Designing a minibinder against CmtR

The target is the HTH-type transcriptional regulator CmtR: MLTCDVRESALARLGRALADPTRCRILVALLDGVCYPGQLASHLGLTRSNVSNHLSCLRGCGLVVASYEGRQVRYALADSHLARALSELVQVVLAVDTGQPCGGEQTTFGDKDDVPASR

The starting minibinder is: GKEEAKKKLAELVERIISGDQSEEVLEETKNVIKELYKEYADAEDEDAMDALDFMYFLLFNIRESKDKEEIIELAKIIRDVLKEIAQ

The predicted pose of the binder on its target:
Amino acid sequence: MLTCDVRESALARLGRALADPTRCRILVALLDGVCYPGQLASHLGLTRSNVSNHLSCLRGCGLVVASYEGRQVRYALADSHLARALSELVQVVLAVDTGQPCGGEQTTFGDKDDVPASR
Amino acid sequence: GKEEAKKKLAELVERIISGDQSEEVLEETKNVIKELYKEYADAEDEDAMDALDFMYFLLFNIRESKDKEEIIELAKIIRDVLKEIAQ
Repeated sequence: MLTCDVRESALARLGRALADPTRCRILVALLDGVCYPGQLASHLGLTRSNVSNHLSCLRGCGLVVASYEGRQVRYALADSHLARALSELVQVVLAVDTGQPCGGEQTTFGDKDDVPASR
Repeated sequence: GKEEAKKKLAELVERIISGDQSEEVLEETKNVIKELYKEYADAEDEDAMDALDFMYFLLFNIRESKDKEEIIELAKIIRDVLKEIAQ
């Protein structure tokens, strides 16, 4: 159905969205059925503007959809497969559960030679 | 203040309706809506906050649209919503 290029691009886009802890918290709250910006802000302890900005980013990435009734805006995960994948991902037990950032802030495997240089 | 930010938003929205739909105008419109969030957060005015959420949602739709008439229609809705914000 989808080409390999499209699938890999979609996965990378999902990964970039998930790299932000605040967007992760919003996605989990959406998975739990919290769908209004005011409720998300209250539930997560975020400003309303911050929530709306992150929801806009998630809409642009294709991970959430929005609709409105009157003037109240409702957000939801864009796809049931995404919801199912997220519900599984939050249950994953990582082999290294240190809370350390992955990439960027530490020498990672594959960024450089982790084999000690002979000195 | 609230009234200054509301007047600025109204001016930007009228520019969009009149055809000035440049990225500069749209980005400034976003920034003024964000300023209004700060102004109305102190007042704890949930109706105004819902209206701001709706305007933010509509601005996203404006920025995604390639249809000039749709952009004008959406901007007119933002204008109407802005007039309805308390006081």

Every structure here, and every verdict on binding, is computed rather than measured.

Is it true that the binder edit Phe54→Ile would leave predicted binding unaffected?

Prediction: No, binding would rise. In the binder's third helix, Phe54 rests against target Tyr68, Arg71 and Val73. Isoleucine keeps the first two contacts, while binder Val81 loses touch with target Arg71. The smaller, branched side chain may fit more comfortably, though the contacts alone do not explain the gain. The edit is kept.

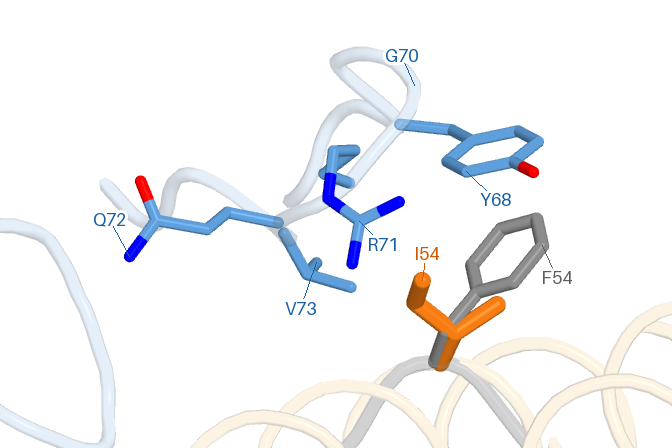
Phe54→Ile beside target Tyr68, Arg71 and Val73, with the old side chain gray, the new one orange and target residues blue. The close-ups each come from a single predicted structure, whose polar contacts are dashed; a bond that most other predictions lack is treated as absent in the text.

How would you describe the impact of Lys34→Thr/Ile77→Thr?

Prediction: Negligible, most likely. Binder position 34 only grazes target Ser49 with either side chain, and position 77 has no lasting contact. New contacts elsewhere, including a hydrogen bond from binder Lys30 to target Asn53, bring no evident benefit. Neither edit is kept.

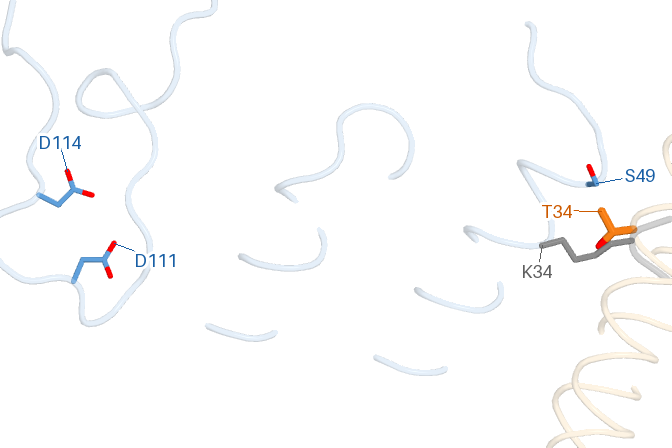
Lys34→Thr with target Ser49, Asp111 and Asp114.

Which label fits Asp53→Arg/Phe60→Tyr/Asn61→Glu: beneficial, detrimental or neutral?

Prediction: Strongly detrimental, with no reliable bound structure. Beforehand, binder Asp53 forms a salt bridge with target Arg48, Phe60 covers target Ser56, Arg59 and Gly60, and Asn61 hydrogen-bonds to target Arg59. Placing a positive charge beside Arg48 is a plausible cause, but the edits cannot be separated. All are discarded.

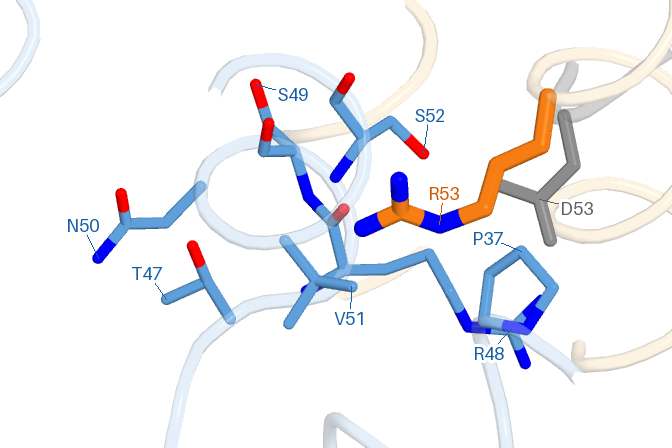
Asp53→Arg overlaid on the earlier pose, near target Pro37, Arg48 and Ser52.

True or false: with Tyr37→Glu, predicted binding falls below that of the best design so far?

Prediction: True, it binds far less well. From the binder's second helix, Tyr37 lies against target Arg48, Ser49 and Ser52 and hydrogen-bonds to Ser52. With glutamate, the binder cannot be placed with confidence. A charge that could attract Arg48 is apparently no substitute for the ring and its hydroxyl, so tyrosine stays.

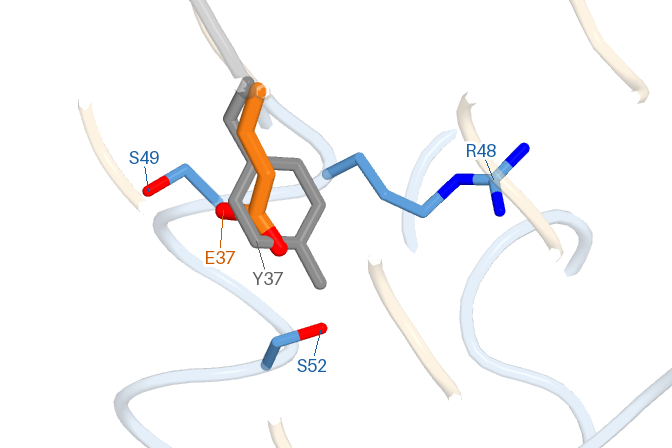
Tyr37→Glu overlaid on the earlier pose, near target Arg48, Ser49 and Ser52.

In which direction does Asp45→Asn/Met49→Leu shift modelled affinity?

Prediction: Upward; affinity likely rises. Binder position 45, in a loop, makes no stable contact either way. Leu49 leans on target Arg48 as methionine does, and binder Ile54 now reaches target Val73. A less flexible side chain or the removal of a loop charge might help, but neither is tested alone. Both edits carry forward.

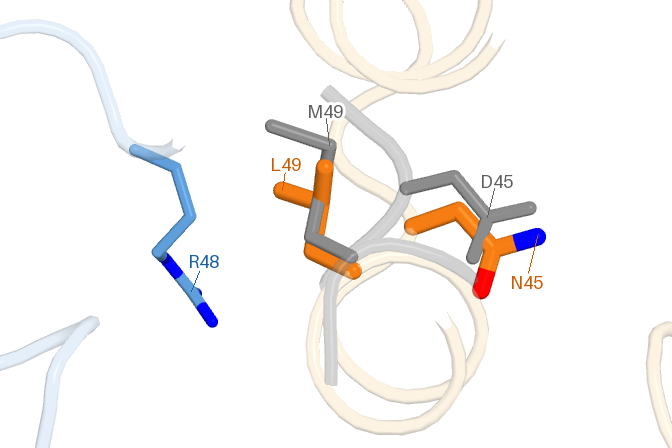
Met49→Leu and Asp45→Asn with target Arg48.

A quick check on Tyr37→Leu/Asp50→Gln: gain, loss or wash?

Prediction: Loss. Leu37 still meets target Arg48 and Ser49 but cannot hydrogen-bond to Ser52. Gln50 trades a salt bridge with target Arg48 for contact with Gln72. Binder Asp53 also loses its packing against Arg48 and its hydrogen bond to Ser52. This thinner polar network may explain the decline, and the pair is dropped.

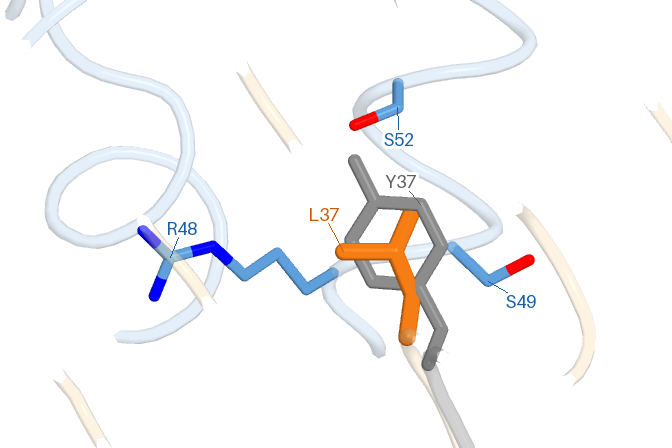
Tyr37→Leu beside target Arg48, Ser49 and Ser52.

Is it true that Tyr37→Ala/Asp53→Gly would leave computed binding unchanged?

Prediction: No, binding would drop sharply. The edits strip away two side chains that hold target Arg48 and Ser52, and no dependable complex emerges. Glycine may also loosen the binder's helix. The design is set aside.

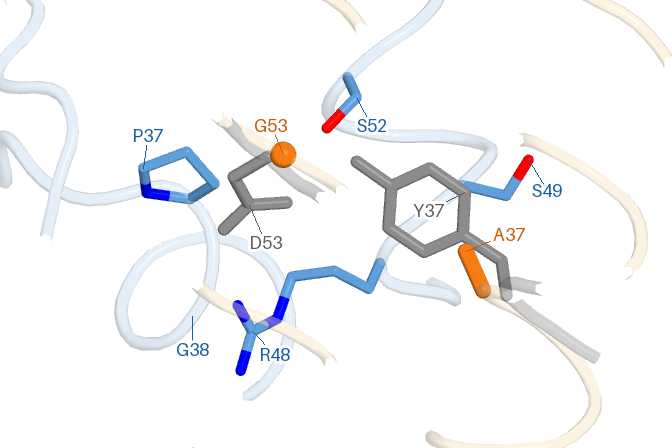
Asp53→Gly and Tyr37→Ala overlaid on the earlier pose, near target Pro37, Arg48 and Ser52.

How would you describe the effect of Asp53→Gln/Phe60→Met?

Prediction: Very negative, most likely. Glutamine is polar but lacks the charge that pairs with target Arg48, and methionine offers no flat ring to cover target Gly60. Either could matter, and the new arrangement is too uncertain to tell. Neither is retained.

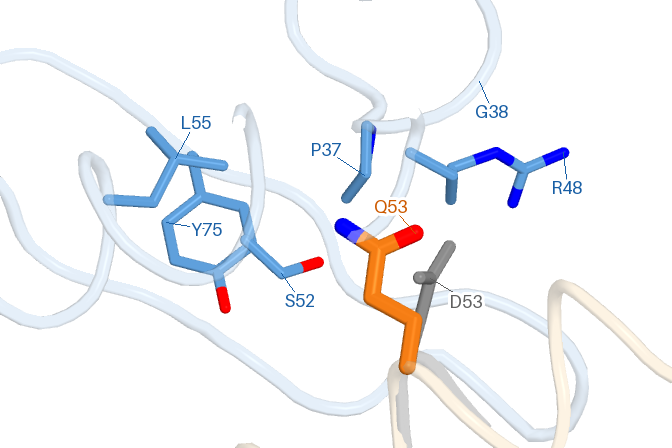
Asp53→Gln overlaid on the earlier pose, near target Pro37, Arg48 and Ser52.

Would you label Asp50→Arg/Phe57→Tyr beneficial, detrimental or neutral?

Prediction: Neutral. Tyr57 preserves phenylalanine's contacts with target Arg59, Ala66, Tyr68 and Val73. Arg50 touches target Gln72 and replaces the salt bridge to Arg48 with a nearby like charge, suggesting that this bridge is dispensable. The best design so far stands.

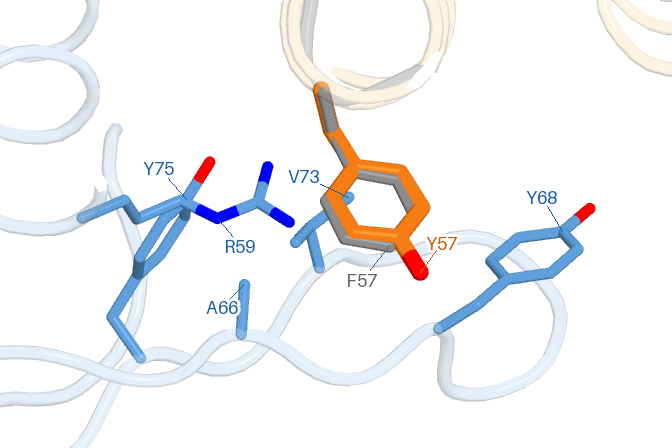
Phe57→Tyr among target Arg59, Ala66, Tyr68 and Val73.

True or false: Lys30→Arg/Phe57→Ala/Asn61→Asp weakens predicted binding relative to the best design so far?

Prediction: False; it binds better now. Ala57 gives up much of the ring's packing, but the binder backbone at Ala57 and Leu58 gains hydrogen bonds to target Tyr68. Asp61 turns a hydrogen bond with target Arg59 into a salt bridge and also bonds to Tyr68, while Arg30 only brushes target Asn53. Binder Asp47 loses a salt bridge to target Arg71, and Leu49 leaves target Arg48. Less bulk may let Tyr68 settle against the helix while the new charge secures Arg59, though no edit can take sole credit. All three are kept.

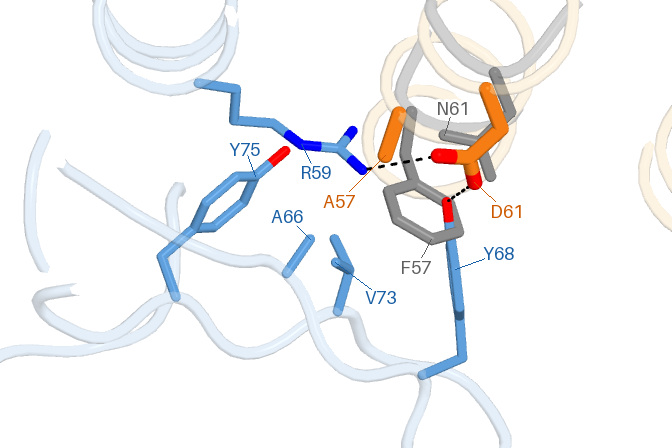
Phe57→Ala and Asn61→Asp with target Arg59, Tyr68 and Val73.

Which way does Glu46→Gln/Asp53→Ser move expected affinity?

Prediction: Downward; affinity likely drops a long way. Both original side chains form salt bridges with target Arg48, and both replacements are uncharged. No trustworthy binding position is found, perhaps because that arginine loses too much of its acidic surroundings. The edits are rejected.

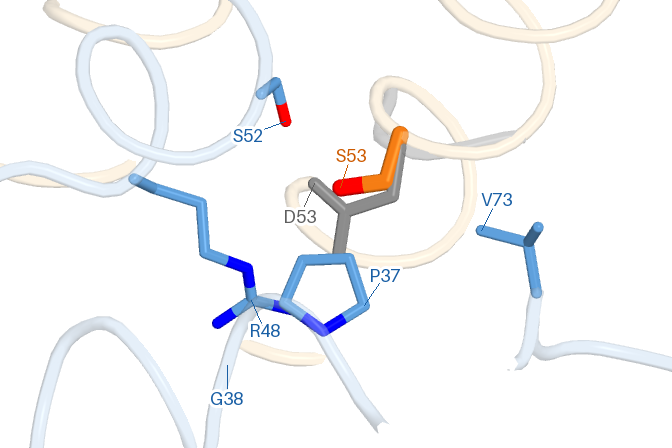
Asp53→Ser overlaid on the earlier pose, near target Pro37, Arg48 and Ser52.

Is Asp53→Tyr/Ala57→Ile/Phe60→Gln a gain, a loss or a wash?

Prediction: A large loss. The edits remove a charge partner of target Arg48, add bulk beside target Tyr68 and take the ring away from target Gly60. Any of these might hurt, but the new contacts cannot be reliably modelled. None carries forward.

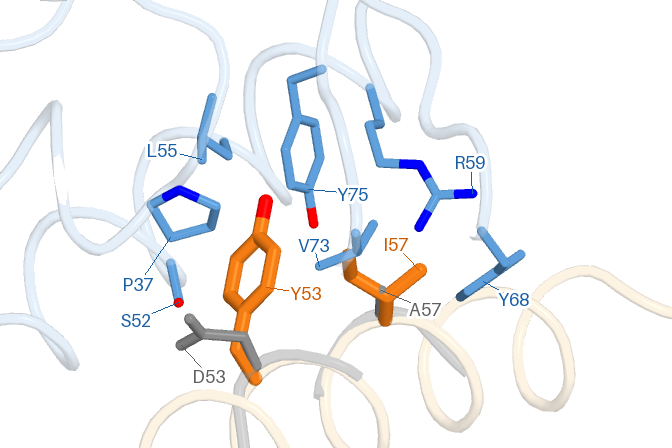
Asp53→Tyr and Ala57→Ile overlaid on the earlier pose, near target Pro37, Ser52, Arg59 and Tyr68.

Is it true that Tyr37→Glu/Tyr56→Glu would make no difference to modelled binding?

Prediction: No, binding would fall steeply. Glu37 hardly reaches target Ser49 and Ser52. Glu56 hydrogen-bonds to Ser52 but gives up tyrosine's packing on target Ser52 and Asn53, along with its bond to Asn53. Since Tyr37→Glu alone is very damaging in an earlier design, the cost at position 56 is unclear. Both tyrosines stay.

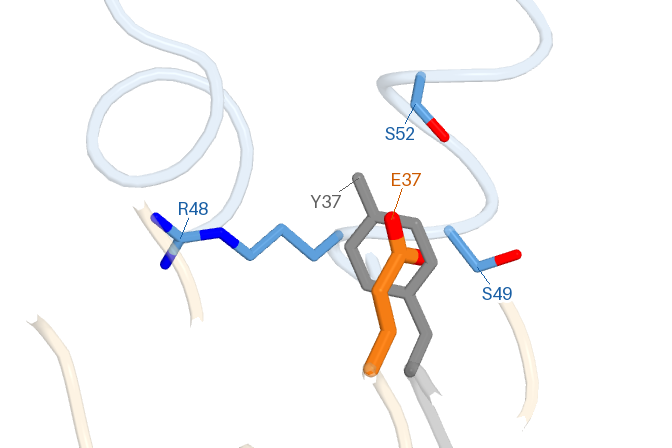
Tyr37→Glu beside target Arg48, Ser49 and Ser52.

What impact would you expect from Asp47→Glu/Arg63→Lys?

Prediction: Negligible, most likely. Each edit preserves charge, and neither binder position holds a steady contact with the target before or after. The best design so far is unchanged.

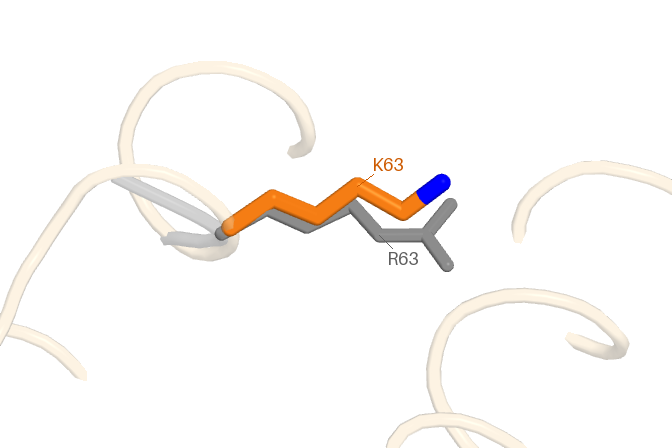
Arg63→Lys on the binder, with no target residue close enough to draw.

Which label suits Asp50→Ala: beneficial, detrimental or neutral?

Prediction: Neutral. Alanine loses the salt bridge to target Arg48 and only skims Arg48 and Arg71, while binder Leu49 regains contact with Arg48. Binder Glu46 and Asp53 probably supply enough negative charge without Asp50. The edit is not adopted.

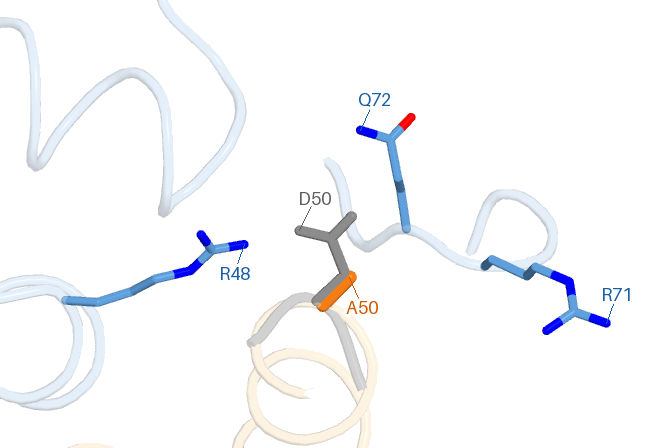
Asp50→Ala near target Arg48, Arg71 and Gln72.

True or false: with Asp53→Ser/Leu58→Phe/Phe60→Tyr, predicted binding falls short of the best design so far?

Prediction: True, it binds much less well. Ser53 still touches target Pro37 but loses Arg48. Phe58 rests on target Tyr68 without the former backbone hydrogen bond, and Tyr60 adds hydrogen bonds to the backbone of target Arg59 and Gly60. The binder shifts, separating its Ile54 from Tyr68 and breaking the bond from its Tyr56 to target Asn53. The missing salt bridge is again a suspect, and the edits are discarded.

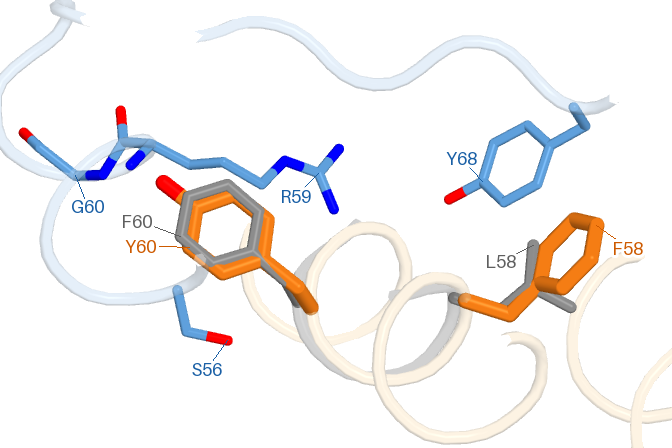
Phe60→Tyr and Leu58→Phe with target Ser56, Arg59, Gly60 and Tyr68.

The best design overall carries Lys30→Arg/Asp45→Asn/Met49→Leu/Phe54→Ile/Phe57→Ala/Asn61→Asp. Its interface is confidently modelled, and it is predicted to bind far better than the starting design.

Its sequence is: GKEEAKKKLAELVERIISGDQSEEVLEETRNVIKELYKEYADAENEDALDALDIMYALLFDIRESKDKEEIIELAKIIRDVLKEIAQ

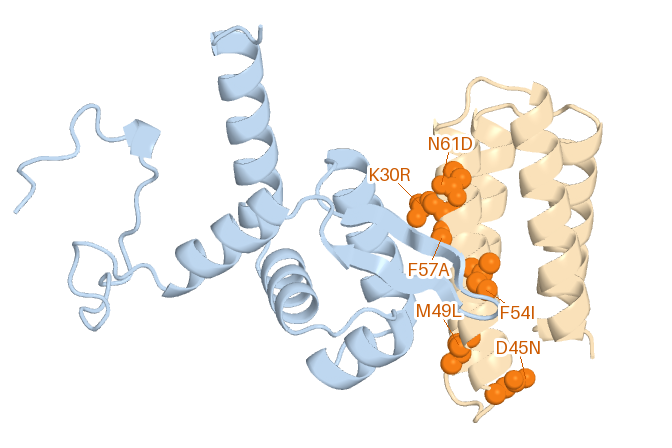
The final complex, with the target pale blue, the binder pale orange and side chains that differ from the start as orange spheres.

Around target Arg48 and Ser52, the predictions favor tyrosine at binder position 37, for packing and hydrogen bonding, and aspartate at 53, for a salt bridge. Every design replacing Asp53 fares far worse, although each includes other edits. Binder Glu46, Tyr56 and Phe60 are sensible to retain, but their individual importance is untested. Position 50 is tolerant despite its salt bridge.

Around target Arg59 and Tyr68, the predictions favor the compact, hydrophobic isoleucine at binder position 54. They also favor a small alanine at 57 with an acidic aspartate at 61, tested together with Arg30, in a design where binder Leu58 meets Tyr68. Asn45 and Leu49 are favored as a pair. The predictions argue against trading the Tyr37 ring for an acid or removing the negative charge at 53, and they show little to gain from conservative edits away from the interface.